# Interface substitutions in a minibinder against a TNase-like domain

The surface covered by the binder was a spread of strands and loops, edged by a helix, in which arginines alternated with small nonpolar patches. It belonged to the TNase-like domain of Staphylococcal nuclease domain-containing protein 1 from *Schizosaccharomyces pombe*. Every structure and outcome described here was computed, and nothing was measured experimentally.

Target sequence: KDYSAVVSRVISTDTLEVRKDNGVECRIQLSSIRHPRPSNEKEAPYQLEAREFLRKKIIGKRVQVSLDFIRPGQNDLPAINNCTVKLSDGTNVALMVVKSGYATVIRYRMDSVDRSPIYDFLIEAEKAAQEGRKGMWSG

Starting 91-residue minibinder: GLENKSLNELLDLLKEKYGISDDEDDSPDDSVNSFIDDDEDFKNGGTVYFYLTKPSEDGSKIELVGGFKVEASNKEEYKRKIREKIIELLQ

In silico complex, binder last:
């Protein structure tokens, strides 16, 4: 079920906090992408740059959020809502950060694993970002 | 001792303990090493969740096999707590 919210915090290119109209803040992840990983030598130097790229474009803006799937939680670890987030002009935020070279696309072992509804477009965008040496692919 | 290992060494041991492959990292929150940035992220009490996930045995789904929560008011406190939590899980 879709809802409108304001981006209140950008934690990384894969994780946002949004504030709904009822004042409730939710931490959500962008489906099927990963911010530049600190454990990956090529990606790690781009963590700050990537977060700033996204924050400058979306902080404080109203977005449309669609729930794609939920990763279950455990004990005091909450479940993680994986979402598609769109700007008012229709821009898909996950696609934007992947195209810019500031997120990678998660690989799954089987087709049955829940994933972004635009997964194939994300894969193509990652390839294009790599070929164009965008963002973390520039080094 | 564990106290002498780098954070990456501790993470490698943790993944080994839980049977998580280095070939693919499905963790939804890899914020352990993103603490270097901005004290503003912690000004009003930051909460960071670390999820340990791996593919199920037949690969049909992603399983949560462990994890922890860290609450910190600055990046040095965050770094310390992350290490403490990882060491705790390794015992």
């Amino acid at each position: 079920k879709d809802y409108s919210a304001v981006v209140s915090r950008v934690i990384s290119t894969d994780t946002l906090e949004v504030r709904k109209d009822n004042g409730v803040e939710c931490r959500i992840q962008l489906s099927s992408i990963r911010h530049p990983r600190p454990s990956n030598e090529k990606e790690a130097p781009y963590q700050l740059e990537a977060r700033e790229f996204l924050r400058k474009k979306i902080i404080g803006k109203r977005v449309q959020v669609s729930l794609d799937f939920i990763r279950p939680g455990q004990n005091d670890l909450p479940a993680i809502n994986n979402c598609t987030v769109k700007l008012s002009d229709g821009t898909n935020v996950a696609l934007m950060v992947v195209k810019s070279g500031y997120a990678t696309v998660i690989r799954y072992r089987m087709d049955s694993v829940d994933r972004s509804p635009i997964y194939d477009f994300l894969i193509e965008a990652e390839k294009a970002a790599q070929e164009g040496r965008k963002g973390m692919w520039s080094g | 001792g564990l106290e002498n290992k780098s954070l990456n060494e501790l993470l490698d041991l943790l993944k080994e303990k839980y049977g998580i492959s280095d070939d693919e990292d499905d963790s939804p929150d890899d914020s352990v090493n993103s603490f270097i940035d901005d004290d503003e992220d912690f000004k009003n009490g930051g909460t960071v969740y670390f999820y340990l996930t791996k593919p199920s045995e037949d690969g049909s789904k992603i399983e949560l096999v462990g994890g922890f929560k860290v609450e910190a008011s600055n990046k040095e406190e965050y770094k310390r707590k992350i290490r403490e939590k990882i060491i705790e899980l390794l015992q």

Each mutant was built on, and compared with, the best design so far, called the template. Residues belong to the binder unless assigned to the target.

## The strands and adjoining loops

The combination P28->A, D30->V, I62->P and L64->I was predicted to be very harmful. In the template's third strand, I62 lay against target R71 and V113, and L64 against target G73 and Q74. The mutant could not be placed reliably on the target. Proline, which lacks a backbone NH, may have disrupted the strand, but its effect was not isolated.

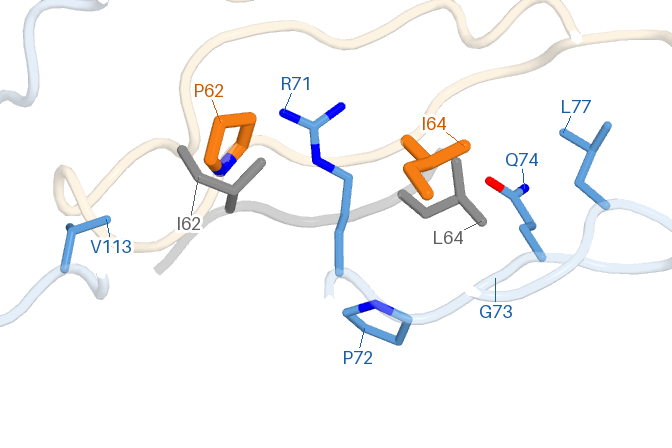
L64->I and I62->P are shown near target R71, G73, Q74 and V113, with old side chains gray, new ones orange and target residues blue. Only one of the repeated predictions is pictured each time, with dashes for its possible hydrogen bonds; a bond that most other predictions lack is treated as absent in the text.

Together, P28->Y, V48->E and L64->Y were predicted to be harmful. Y28 hydrogen-bonded to target R71, E48 formed salt bridges with target R9 and R27, and Y64 spread along the target loop from R71 to Q74. However, the binder shifted, losing the packing of I62 and the backbone hydrogen bond from T47 to target R27, which may have outweighed the gains.

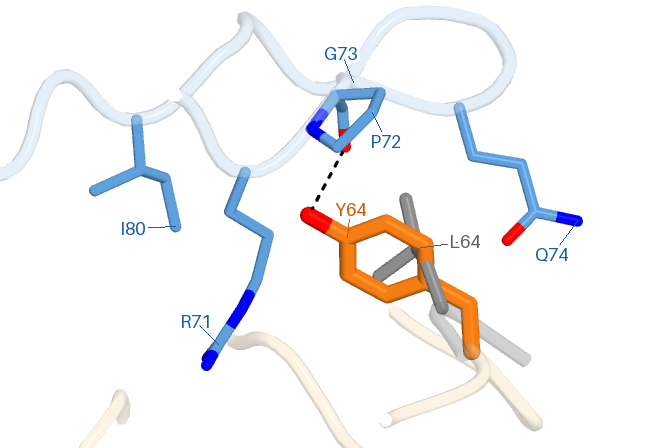
L64->Y is shown beside target R71, P72, G73 and Q74.

On its own, P55->M in the second strand was predicted to be harmful. Proline had rested against target R109, and the longer methionine also reached target Y108. The binder moved and I62 parted from target V113, suggesting that the extra reach had a cost elsewhere.

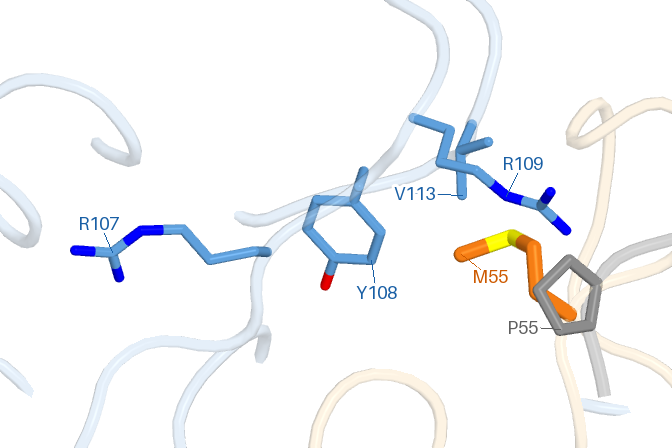
P55->M is shown with target R107, Y108, R109 and V113.

The mutant carrying E24->D, D37->L and G46->F was predicted to be slightly helpful and became the template. Where glycine had made no lasting contact, F46 lay against target R9, I11 and R27, plausibly because an aromatic ring suits both isoleucine and the flat faces of arginines. D24 gained a salt bridge to target R109, while L37 gave up one to target R51. No substitution could be credited individually.

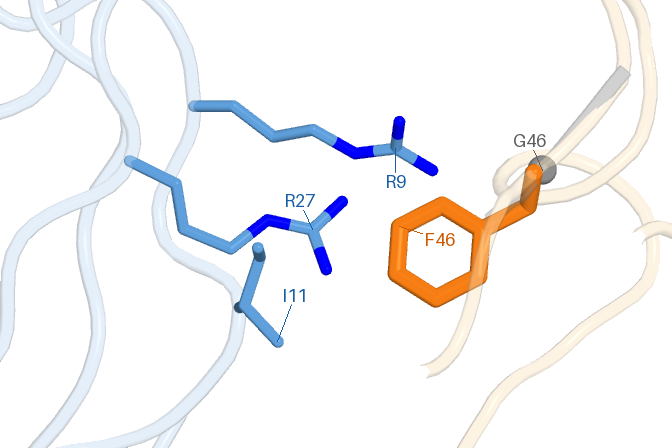
G46->F is shown with target R9, I11 and R27.

## The acidic loop and second helix

S34->H, I36->L and D41->W were jointly predicted to be harmless, with no advantage, so the template stayed. In the second helix, H34 lost a backbone hydrogen bond to target H35, while L36 preserved the packing against target Q47 and L48. W41 traded salt bridges with target R9 and R51 for packing against those residues and target I11. Gains and losses apparently balanced.

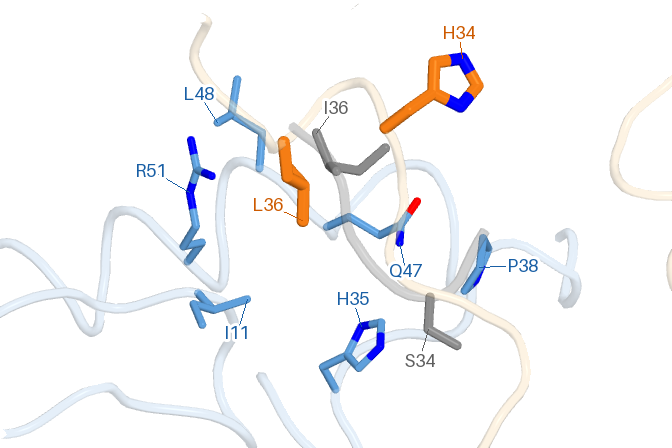
I36->L and S34->H are shown near target H35, Q47, L48 and R51.

A slightly harmful effect was predicted for D26->V, N33->D, S60->K and E71->K. K60 lost the loop's backbone hydrogen bond to target S112. Positions 26 and 33 only grazed the target before and after, and position 71 made no stable contact. The added lysines may have been poorly suited to so basic a partner.

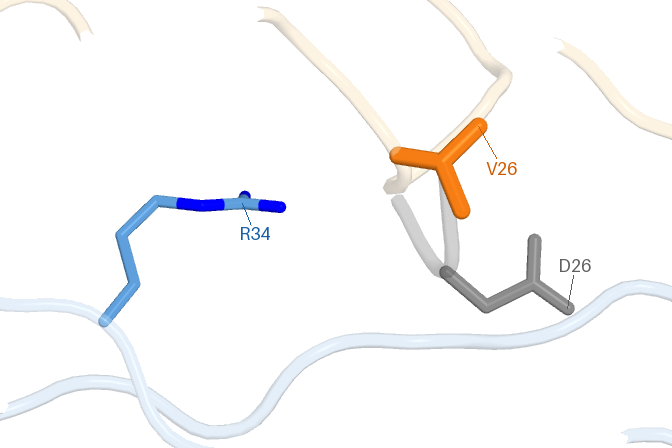
D26->V is shown near target R34, with the old binder overlaid on the new pose.

The set D26->I, D29->N, N33->P and F46->G was predicted to be harmless and was not retained. The packing of F46 vanished, as did the salt bridge from D29 to target R37. The binder settled differently, with N29 against target Q29 and I80 and D25 paired with target R34, which may have compensated.

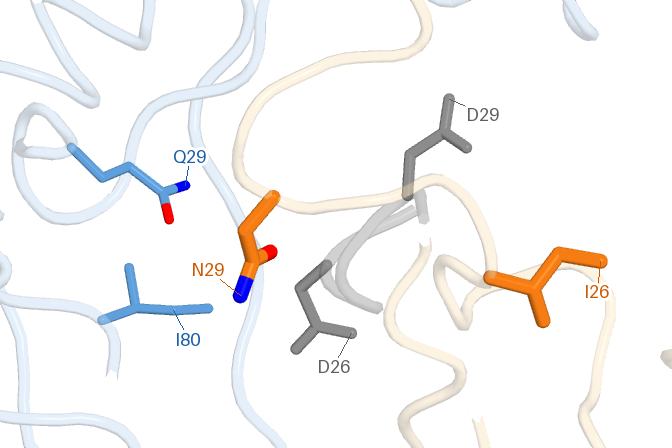
D29->N and D26->I are shown with target Q29 and I80, the old binder superimposed on the new pose.

Made alone, D26->V was predicted to be slightly helpful and was carried forward. Aspartate had only brushed target R34 and I106 to Y108, and valine made no persistent contact. D29 gained packing against target P38 while S60 lost its bond to target S112, so the contacts offered no clear explanation. The result did suggest that the earlier penalty arose from the substitutions accompanying V26.

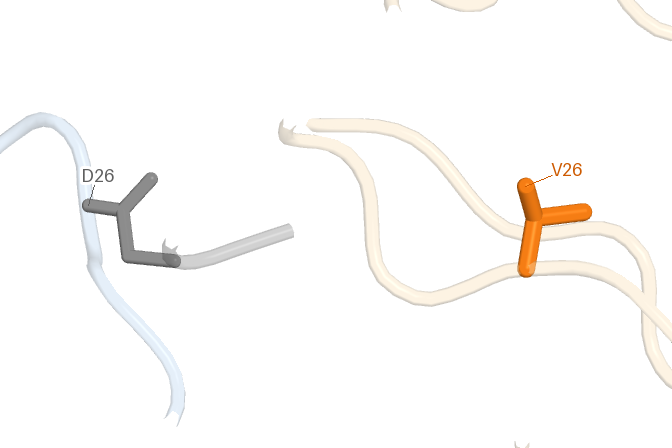
D26->V is shown with the old binder overlaid on the new pose and no target residue near enough to draw.

## The second strand and the helical contacts

P28->A, T53->E, P55->M and I82->A were predicted to be helpful as a group, and all entered the template. Unlike threonine, E53 reached target R34 and R71, forming salt bridges. M55 lay against target Y108 in place of R109, A28 skimmed the surface, and position 82 remained out of contact. Charge pairing by E53 was a plausible but unisolated cause, particularly since M55 alone had been unfavorable on an earlier template.

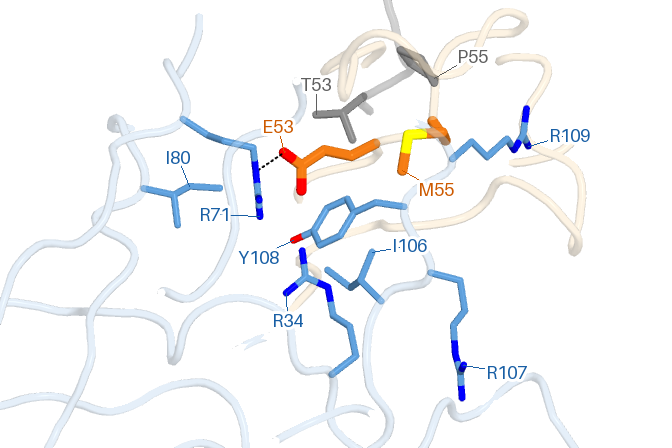
P55->M and T53->E are shown with target R34, R71, Y108 and R109.

The single substitution F35->I in the second helix was predicted to be harmful. Phenylalanine had covered target P38, whereas isoleucine met target Q47. I36 also lost contact with target R51, and E53 with target R34. A flat ring against proline may have held the helix in a position that the branched side chain could not maintain.

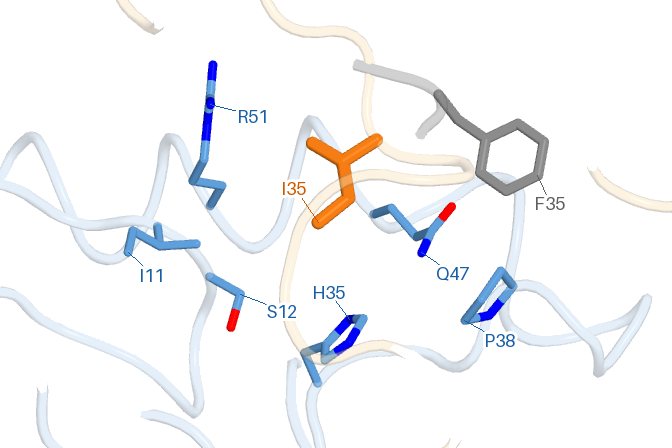
F35->I is shown near target P38, Q47 and R51.

For D25->T, D30->Q, Y51->W and L64->T, the predicted effect was harmful. The salt bridges from D25 to target R37 and from D30 to target R27 disappeared, and T64 only skirted the target loop that leucine had fitted against. W51 still covered target L77 and I80 but lacked tyrosine's hydrogen bond to the backbone of target P78. Any of these losses could have contributed.

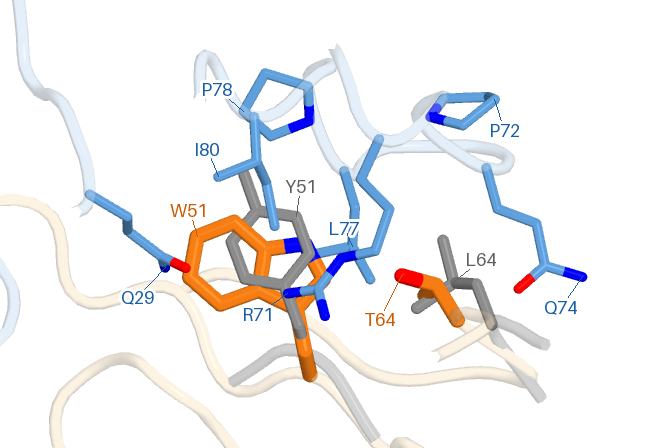
Y51->W and L64->T are shown with target Q74, L77, P78 and I80.

Combining N8->D, D25->Q, D30->I and F46->G was predicted to be harmful. The same aspartate salt bridges were removed, position 8 left target P38, and glycine vacated the patch around target I11. D41 also lost its links to target R9 and R51. Because removing F46 had been tolerated before, its value probably depended on the surrounding contacts.

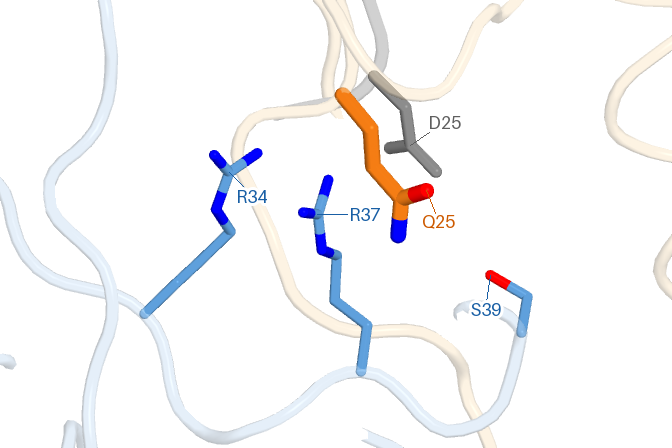
D25->Q is shown with target R34, R37 and S39.

## The third strand and the wider surface

D23->I, K61->S, I62->K and L64->I were predicted to be severely harmful, leaving no dependable model of the complex. D23 and K61 had made little or no contact, whereas I62 and L64 had lain along the target loop. Lysine beside target R71 may have been repelled, although L64->I was also present in the earlier mutant that could not be placed.

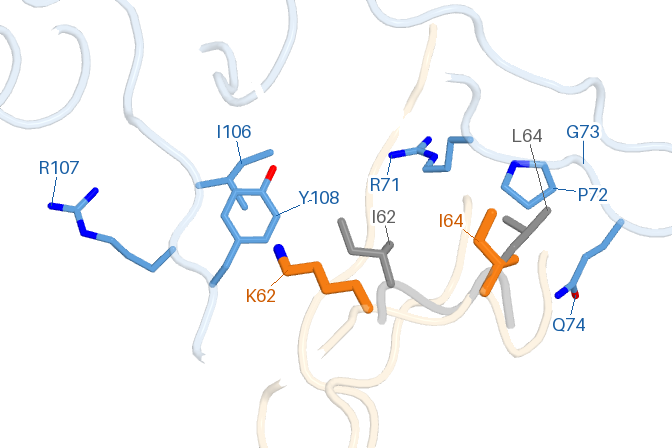
L64->I and I62->K are shown near target R71, P72, G73 and Q74.

The prediction for D25->Q, S27->P, D30->I and I62->E was a harmful one. E62 formed a salt bridge with target R71 but no longer touched target V113. P27 lost a backbone hydrogen bond to target R34, and the salt bridges of D25 and D30 were again removed. The new charge pair apparently did not make up for these losses.

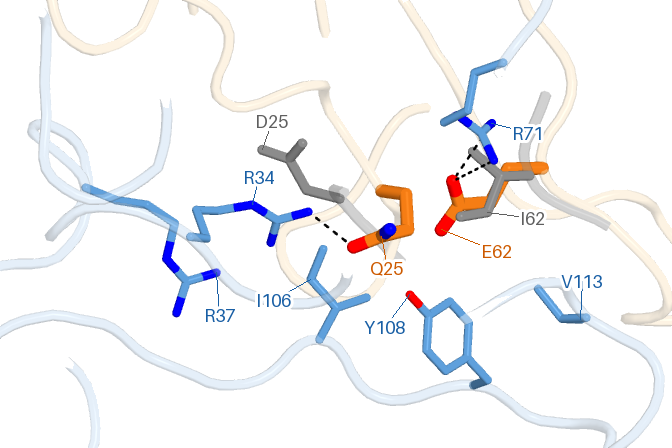
I62->E and D25->Q are shown with target R34, R37, R71 and V113.

I87->E, in the third helix, was predicted to be harmless and was not adopted. Neither side chain engaged the target steadily, which probably explained the tolerance, although some contacts elsewhere rearranged.

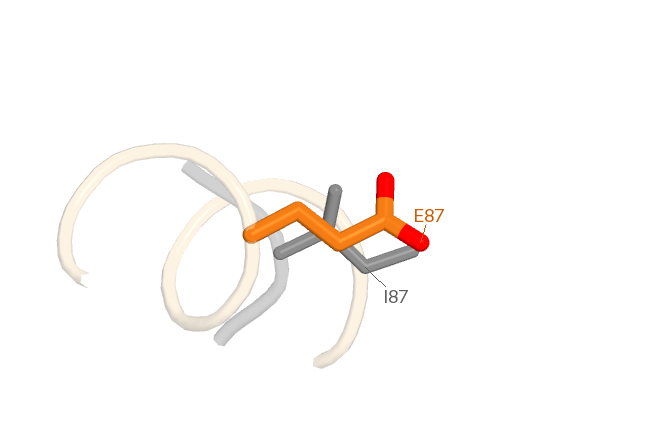
I87->E is shown with no target residue close enough to draw.

Introducing D25->W, D30->Y, Y51->V and G67->L was predicted to be highly harmful, and no credible binding arrangement emerged. Bulky rings replaced the aspartates that had paired with target R37 and R27. Valine lacked the reach and hydroxyl of Y51, and leucine added bulk where G67 had grazed target L77. Lost charge pairing, lost packing and crowding were all possible causes.

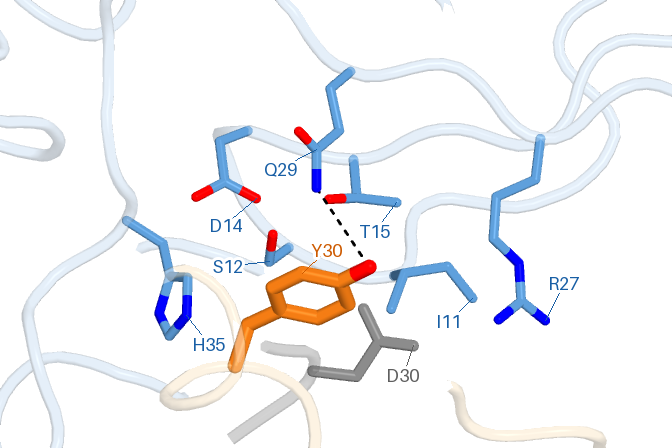
D30->Y is shown near target I11, S12, T15 and R27.

## The interface as a whole

The best design carried E24->D, D26->V, P28->A, D37->L, G46->F, T53->E, P55->M and I82->A. It was predicted to be far better than the start, with moderate confidence in its modelled interface.

Final sequence: GLENKSLNELLDLLKEKYGISDDDDVSADDSVNSFILDDEDFKNGFTVYFYLEKMSEDGSKIELVGGFKVEASNKEEYKRKAREKIIELLQ

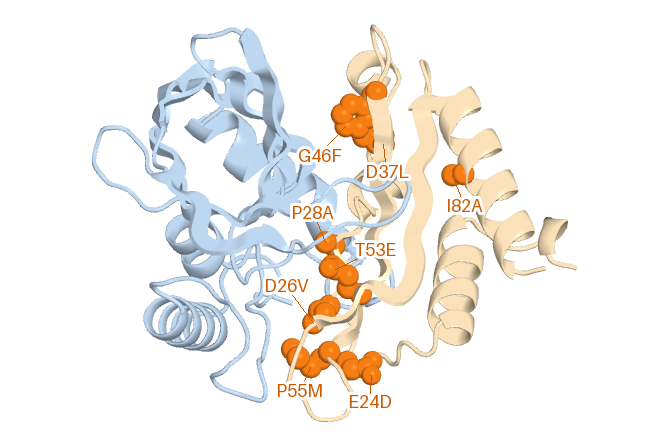
The final complex is shown with the target pale blue, the binder pale orange and side chains that differ from the start as orange spheres.

The predictions favored acidic side chains facing the target's arginines: D25 at target R37, D30 at target R27, D41 at target R51 (though tryptophan was tolerated there), and E53 at target R34 and R71. They also favored aromatic rings on the intervening patches, with F35 at target P38, F46 near target I11, and Y49 and Y51 around target L77. Aliphatic residues completed the interface, with I36 against the target helix and I62 and L64 along the target segment from R71 to Q74.

The changes to avoid were isoleucine at position 35, joint removal of the D25 and D30 charges, and replacement of Y51, I62 or L64, although only the first was tested in isolation. Overall, the predictions favored adding contacts while preserving the binder's placement, since no mutant that shifted it improved on its template.